Interviewer: This site on Campylobacter FliW, a flagellar assembly protein, mixes hydrophobic side chains with polar groups along strands and loops. How does a 64-residue minibinder cover the former while satisfying the latter?

The target sequence is MVNKDVYVVKGPILGFEDITKVEITPLDKFFVTMKSKQSNDEHKNTSFTLINPYILRPDYSFDVPTPYQVLLEIHDKSELRVYNMVMLNKTIEESGVNFLAPIVCNARNNLMAQIVLDPKDYVEYSQAEKISKFLGK

The starting binder is GKEDYRFIQQAILEDEGDYEIVAIVLLYYEDGKLYAETPTFLFDKEDGEEYLLRESPRKEIPQN

The predicted pose of the binder on its target:
């Protein structure tokens, strides 16, 4: 494959478990688009809006559970890219970000997974935090 | 026991210019089992409102 933006889904996207390939490309300075690369009719146009969480929350961190480390073949954490799901609204400021279900991409081998974090282990994070909460500070 | 929690995520199914067809995935635990509901909405870009198009019966998501 010559397109380095295409990832094989090893940890399913919840609700879209039959999507096995995605393409992740920049949308603008804040957002990226994750598009399904499935050719079946159900998902041929399906896409998701993602954000680099470190733009909003420089201290964002979590442990990748061991099964996902194996699935993603993680050897060097510096090649990991982390994105969070965005729930778009009228404006960027009113849009929400899910910090409890990160998308982890291994850029070395183009494998990706969605990882659902237990809220009890990450009490500082929630599933729908408005982007405006992090602006201006 | 497992704790109940909910989360949502949004997928864009179609972009028609003036509006999008979106899926909202609702995930939650009930009695130790994980369920998903995936209703679809029309998101009107002009007024910023979402209108329900199709309900989804809940489905159990296998846990491993």
């Amino acid at each position: 494959m010559v397109n380095k933006d295409v990832y094989v889904v090893k940890g399913p996207i919840l609700g879209f478990e039959d999507i096995t390939k995605v393409e992740i490309t920049p949308l603008d300075k804040f957002f990226v688009t994750m598009k399904s690369k499935q050719s079946n009719d159900e998902h041929k146009n399906t896409s998701f809006t993602l954000i680099n969480p470190y733009i909003l929350r420089p201290d964002y961190s979590f442990d990748v559970p061991t099964p996902y480390q194996v699935l993603l073949e993680i050897h060097d954490k510096s090649e990991l890219r982390v994105y969070n799901m965005v729930m778009l609204n009228k404006t960027i400021e009113e849009s929400g970000v899910n910090f409890l279900a990160p998308i982890v991409c291994n850029a070395r081998n183009n494998l990706m997974a969605q990882i659902v974090l237990d809220p009890k282990d990450y009490v500082e994070y929630s599933q729908a935090e408005k982007i405006s909460k992090f602006l201006g500070k | 026991g497992k704790e109940d929690y909910r989360f949502i995520q949004q997928a864009i199914l179609e972009d028609e210019g003036d509006y999008e067809i979106v899926a909202i995935v609702l995930l939650y635990y009930e009695d130790g089992k994980l369920y998903a509901e995936t209703p679809t909405f029309l998101f009107d870009k002009e007024d910023g409102e979402e209108y329900l198009l199709r309900e989804s019966p809940r489905k159990e998501i296998p846990q491993n």

Designer: We can compare variants with the template, the best design so far. Structures and binding effects alike are computed, not measured, and reflect a structure prediction model's assessment of the interface.

Interviewer: What does p.Phe7Leu do in the binder's first strand?

Designer: Predicted binding is unchanged. Leucine keeps the packing against target Ala101 and the backbone hydrogen bond to Gln127, but loses Val116, a contact that appears dispensable.

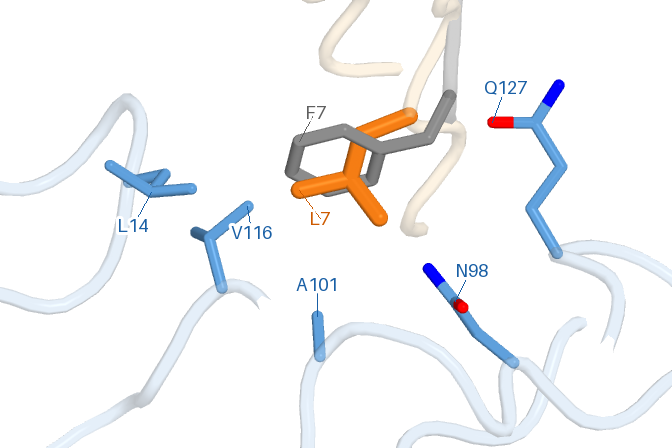
Mutation p.Phe7Leu, with the old side chain gray, the new one orange, and target residues including Ala101, Val116 and Gln127 blue. Dashes in these pictures mark polar contacts in a single prediction; the text follows the consensus of the predictions, so the two can differ.

Interviewer: And p.Ile12Leu, further along that strand?

Designer: It performs about the same in silico. Both isomers form a backbone hydrogen bond with target Ser47, which needs no side-chain atoms.

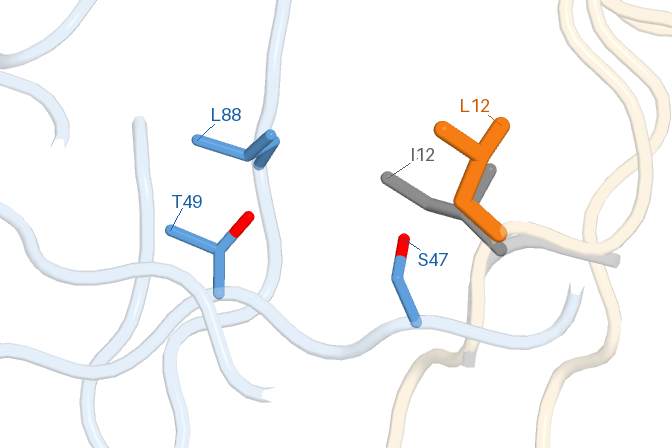
Mutation p.Ile12Leu beside target Ser47, Thr49 and Leu88.

Interviewer: What about introducing a charge with p.Phe7Asp?

Designer: Predicted binding holds steady. Aspartate gives up phenylalanine's contacts and only grazes target Met87, Gln127 and Ala128, while binder Val25 loses target Phe16. The contacts don't explain this tolerance.

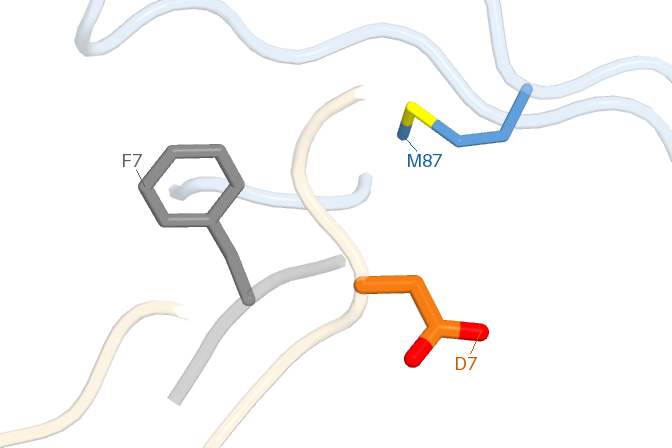
Mutation p.Phe7Asp near target Met87, with the old binder overlaid on the new pose.

Interviewer: How does p.Gln10Met fare in the same strand?

Designer: No change in affinity is expected, so the starting design remains the template. Methionine still rests against target Met87 but loses glutamine's hydrogen bond to the Leu88 backbone.

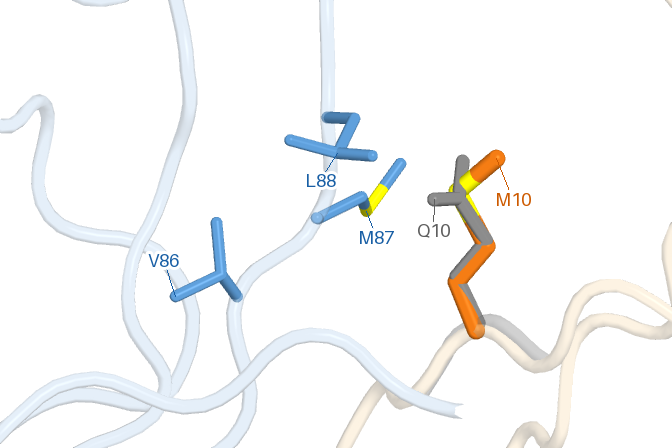
Mutation p.Gln10Met with target Val86, Met87 and Leu88.

Interviewer: Suppose p.Gln9Asn in that strand comes with p.Asp47Thr in a loop?

Designer: Predicted binding is greatly improved, and this becomes the template. Like glutamine, the shorter asparagine contacts target Met85 and hydrogen-bonds to Gln114 and the Leu14 backbone. Threonine brushes target Lys90, where aspartate had no stable contact.

Meanwhile, binder Arg6 gains hydrogen bonds to the target backbone at Leu100 and Leu117, plus packing against Pro119. That may explain the gain, though neither mutation can be credited alone.

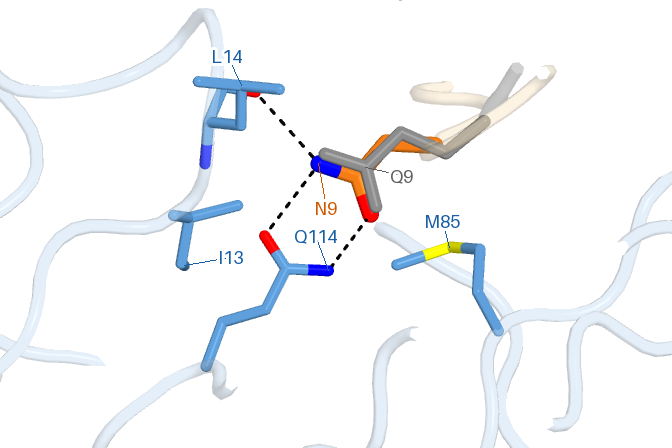
Mutation p.Gln9Asn among target Ile13, Leu14, Met85 and Gln114.

Interviewer: What follows from p.Arg6Glu in strand one with p.Phe43Met in strand four?

Designer: The pair underperforms in silico. Glutamate retains target Gln127 but loses Pro119, and cannot donate arginine's hydrogen bonds to backbone carbonyls. Methionine trades packing against target Asn89 for a glancing contact with Leu88. Either loss could contribute.

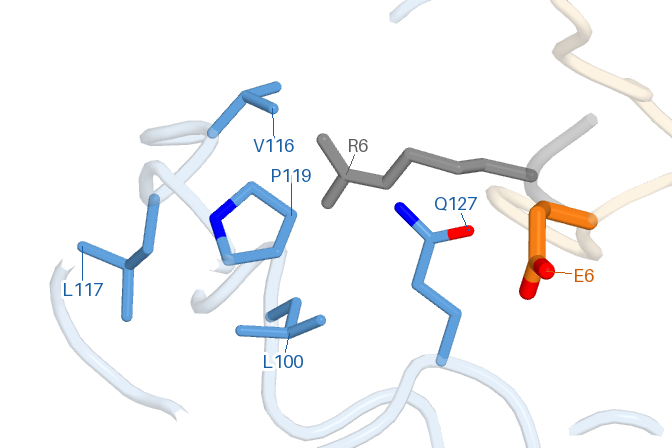
Mutation p.Arg6Glu with target Leu100, Leu117, Pro119 and Gln127.

Interviewer: And p.Arg6Gln together with p.Phe7Ile?

Designer: They are predicted to weaken binding. Of arginine's target partners, glutamine keeps only Gln127. Isoleucine preserves the contact phenylalanine makes with target Met87 in this template, but the backbone hydrogen bond to Asn98 disappears.

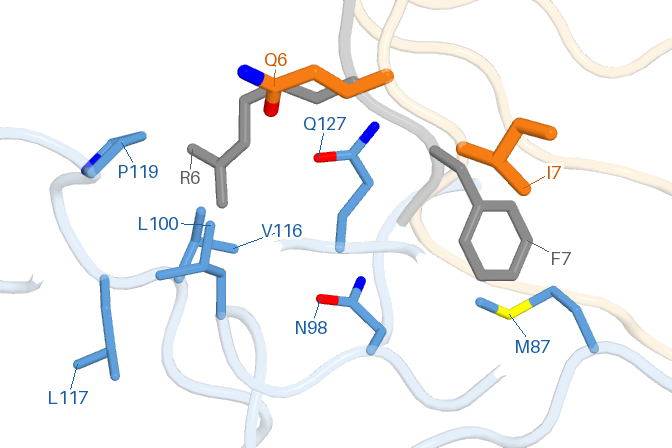
Mutations p.Arg6Gln and p.Phe7Ile near target Met87, Asn98 and Gln127.

Interviewer: What happens with p.Glu20Leu in strand two?

Designer: It outperforms the template in silico and is carried forward. Glutamate had no lasting target contact, whereas leucine lightly touches target Leu88, against which binder Ile12 now also packs. A less polar neighborhood probably suits that hydrophobic side chain.

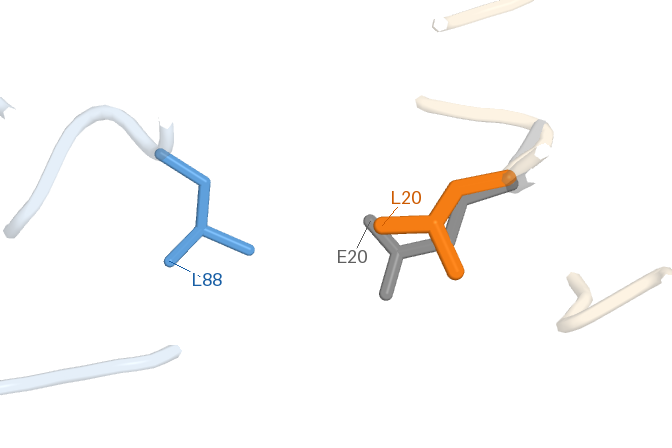
Mutation p.Glu20Leu beside target Leu88.

Interviewer: How about p.Phe43Met alone?

Designer: Predicted affinity is similar, and the template stays. Phenylalanine here contacts target Leu88 and Asn89, while methionine keeps only Leu88, which apparently suffices.

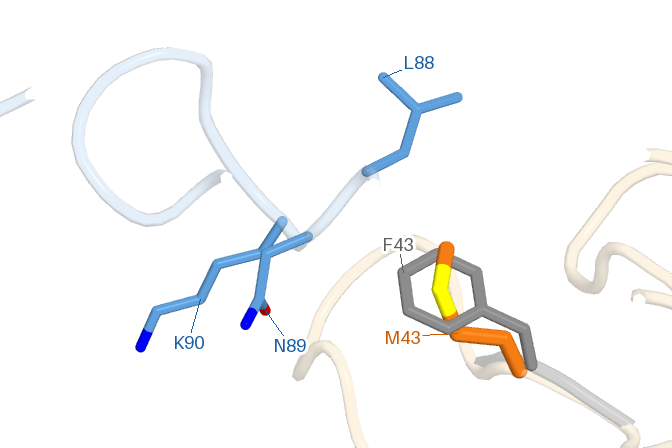
Mutation p.Phe43Met with target Leu88, Asn89 and Lys90.

Interviewer: Take p.Ile8Asn with p.Leu13Val, both in strand one.

Designer: That variant is far less likely to bind, by the model. Asparagine keeps the backbone bond to target Asn98 but loses the packing against Leu14. Valine leaves target Phe16 and merely skims Asn45 and Thr46. Binder Arg6 also loses target Leu100, Leu117 and Pro119, so the damage may extend beyond lost hydrophobic cover.

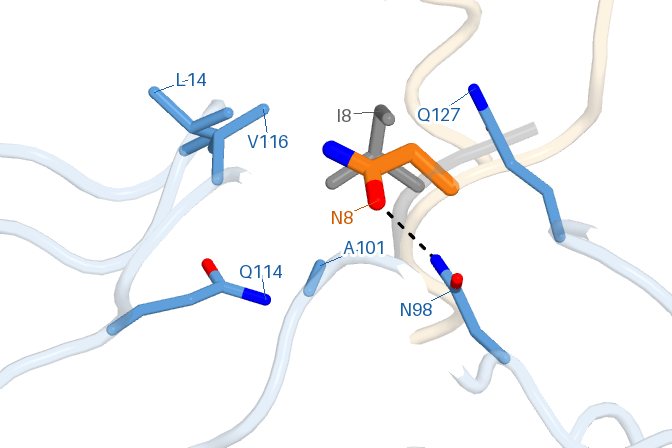
Mutation p.Ile8Asn near target Leu14, Asn98 and Ala101.

Interviewer: What of p.Ile8Phe with the loop mutation p.Glu46Lys?

Designer: Predicted binding is reduced. The ring adds target Ala101, Gln114 and Val116 to isoleucine's contacts, and lysine loses glutamate's faint contact with target Lys90. Binder Phe7 gains target Ala128, but binder Arg6 again loses its hydrogen bonds and target Pro119. Extra packing seemingly fails to compensate.

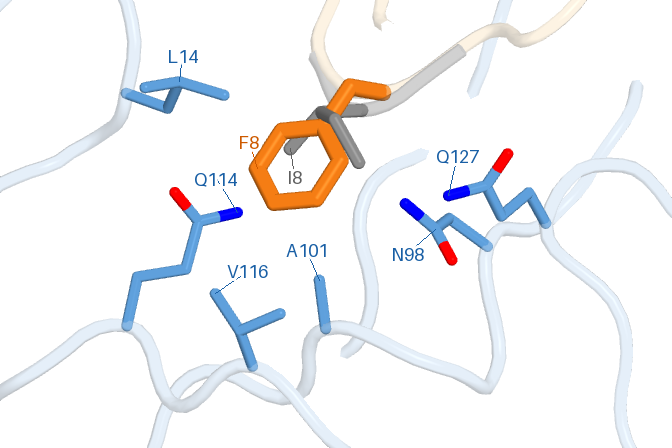
Mutation p.Ile8Phe among target Leu14, Ala101, Gln114 and Val116.

Interviewer: What does p.Arg6Gln do by itself?

Designer: It is expected to reduce affinity sharply. Glutamine scarcely reaches target Gln127 and loses Leu100, Leu117 and Pro119, while binder Ile8 leaves target Leu14. This isolates position 6, suggesting that arginine's reach and hydrogen-bond donors matter.

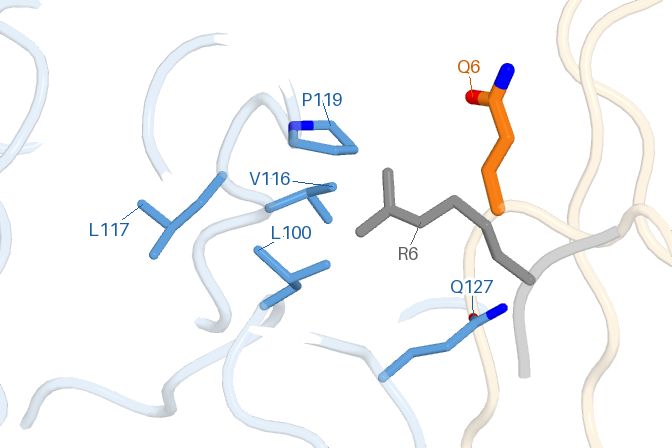
Mutation p.Arg6Gln with target Leu100, Leu117, Pro119 and Gln127.

Interviewer: And p.Arg6Phe combined with p.Phe7Leu?

Designer: Predicted binding falls steeply. The new ring lies against target Gln127 but cannot supply arginine's hydrogen bonds, and loses Pro119. Leucine keeps target Met87, with its backbone bond moving from Asn98 to Gln127.

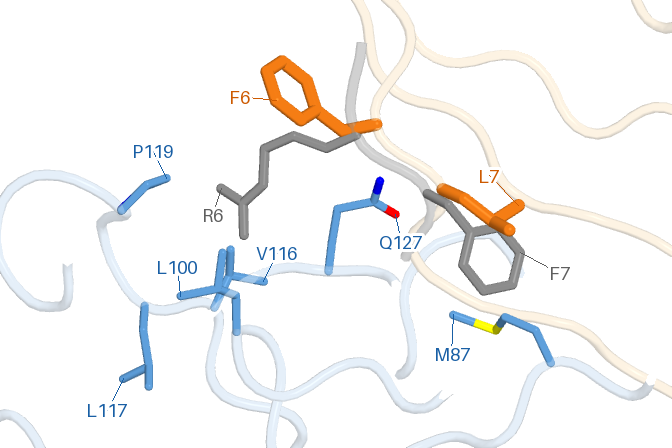
Mutations p.Arg6Phe and p.Phe7Leu near target Met87, Pro119 and Gln127.

Interviewer: How does p.Ile12Tyr compare?

Designer: It underperforms in silico. Tyrosine retains the backbone bond to target Ser47 and the packing against Leu88, and adds Phe48. Those contacts don't explain the decline, though the earlier tolerance of leucine suggests that bulk or polarity could be involved.

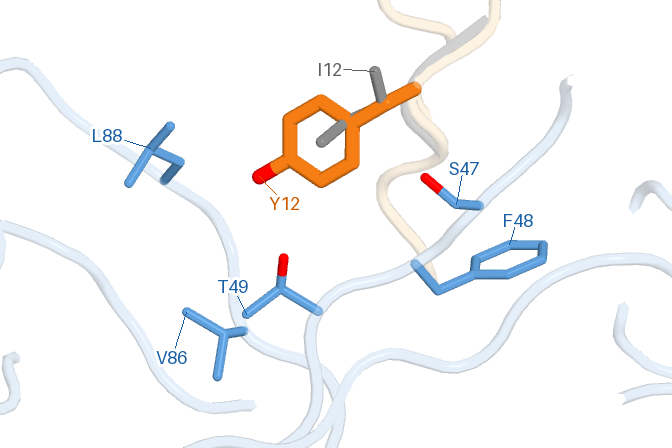
Mutation p.Ile12Tyr beside target Ser47, Phe48 and Leu88.

Interviewer: In strand five, what does p.Gly48Asn do?

Designer: The model predicts weaker binding. Glycine only grazes target Asn89 and Lys90. Asparagine settles against Lys90, and binder Lys59 gains a salt bridge with target Glu17. However, binder Ile12 and Phe43 both lose target Leu88, and Phe43 loses target Asn89. A side chain here may displace neighboring packing.

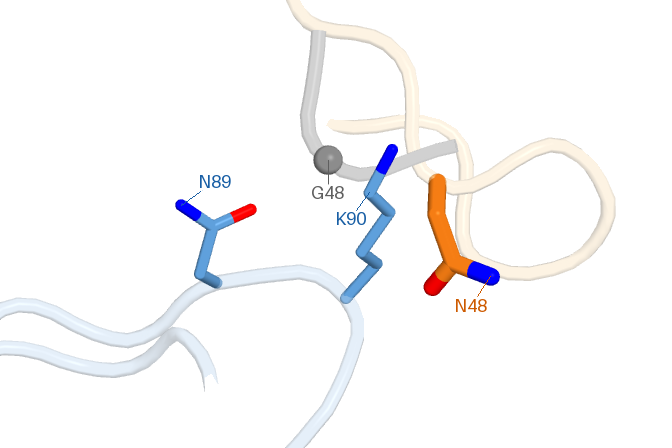
Mutation p.Gly48Asn with target Asn89 and Lys90.

Interviewer: Consider p.Ala11Leu in strand one with p.Thr47Asn in the loop.

Designer: Together they are predicted to weaken binding greatly. Alanine sits against target Phe16 and Phe48, and leucine adds Thr46 and Ser47. Asparagine loses threonine's light touch on target Lys90, while binder Phe43 exchanges target Leu88 for Lys90. Crowding at position 11 is plausible, but the two effects aren't separated.

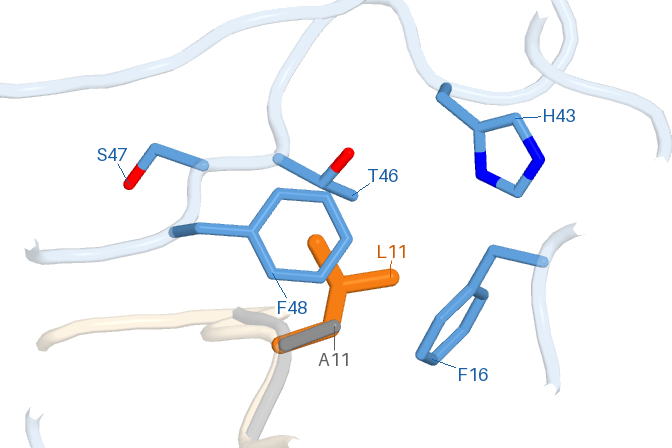
Mutation p.Ala11Leu among target Phe16, Thr46, Ser47 and Phe48.

Interviewer: What about p.Glu50Tyr in strand five?

Designer: It is expected to enhance affinity and joins the template. Glutamate had no consistent target partner, whereas tyrosine hydrogen-bonds to the backbone of target Leu88. Its ring probably helps by presenting a hydroxyl beside a hydrophobic patch without bringing a charge.

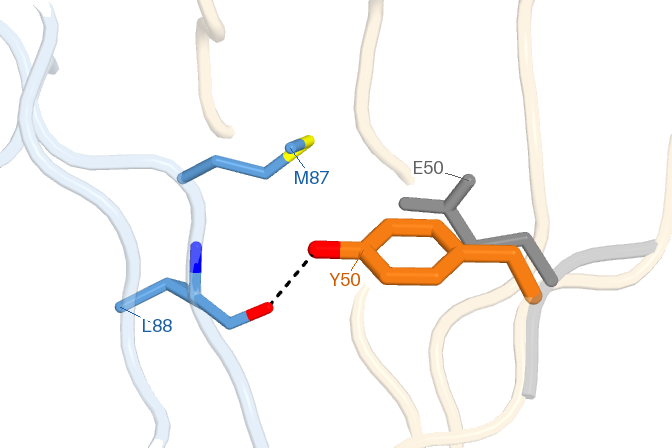
Mutation p.Glu50Tyr beside target Met87 and Leu88.

Interviewer: And p.Arg6Pro?

Designer: Predicted binding is reduced. Proline has no hydrogen-bond donor and retains just a trace of contact with target Gln127, losing Leu100, Leu117 and Pro119. Binder Tyr50 gains target Met87, apparently without making up the difference.

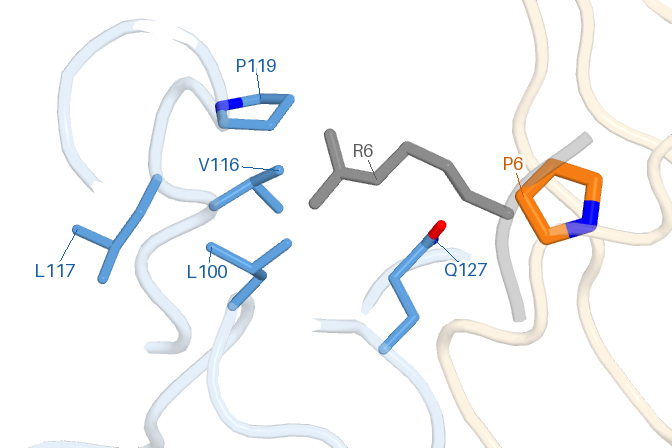
Mutation p.Arg6Pro with target Leu100, Leu117, Pro119 and Gln127.

Interviewer: How does p.Gly48Tyr fare?

Designer: By the model, it is less likely to bind. Tyrosine presses against target Asn89 and Lys90, which glycine only brushed, but binder Phe43 loses target Asn89. As with asparagine, filling this space seems to disturb an existing contact.

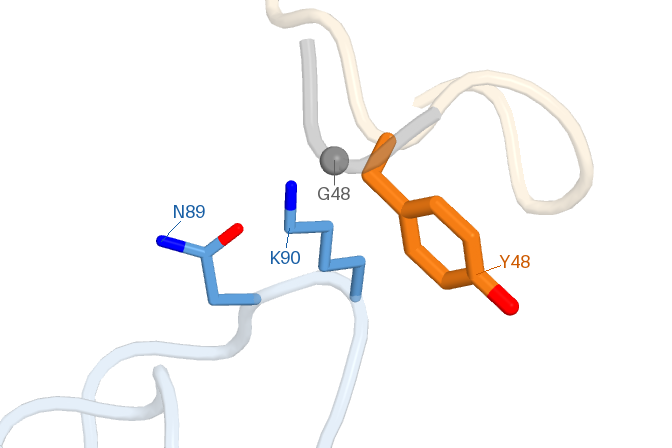
Mutation p.Gly48Tyr near target Asn89 and Lys90.

Interviewer: Which design comes out best overall?

Designer: The one carrying p.Gln9Asn, p.Glu20Leu, p.Asp47Thr and p.Glu50Tyr. It far outperforms the start in silico, and its interface is predicted with confidence.

Its sequence is GKEDYRFINQAILEDEGDYLIVAIVLLYYEDGKLYAETPTFLFDKETGEYYLLRESPRKEIPQN

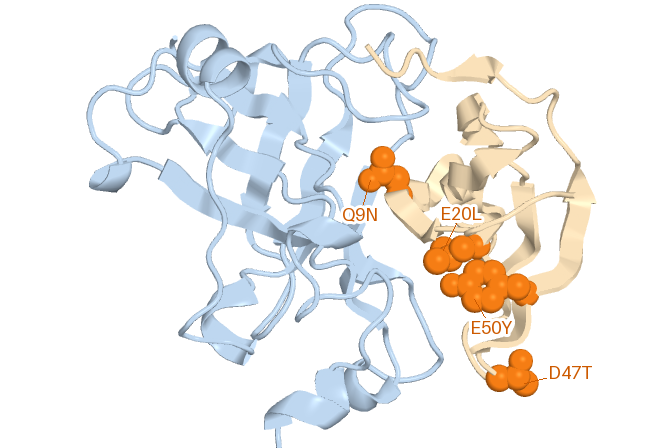
The final complex, with the target pale blue, the binder pale orange, and side chains that differ from the start as orange spheres.

Interviewer: So what does this target want from a binder?

Designer: The predictions favor an interface carried by the first strand, with binder Arg6 reaching the target backbone at Leu100 and Leu117. Binder positions 7 and 8 make backbone bonds to target Asn98, and position 12 to target Ser47. Binder Asn9, favored in combination with Thr47, supplies an amide for target Leu14 and Gln114.

They also favor compact hydrophobic side chains, with binder Ile8, Ala11, Val25 and Leu27 covering the target patch of Leu14, Phe16 and Phe48. Around target Leu88, they prefer nonpolar binder Ile12 and Leu20, with Tyr50 adding a hydrogen bond. Binder position 43 accepts phenylalanine or methionine, and positions 7 and 10 tolerate change, at least in the starting design.

The predictions argue against replacing binder Arg6, giving Gly48 a side chain, placing tyrosine at 12, or keeping glutamate at 20 and 50. Changing Ile8 or enlarging Ala11 also looks risky, though that evidence comes from paired mutations. Added contacts seem a poor trade when they displace the arginine or the packing along the target's Leu88 loop.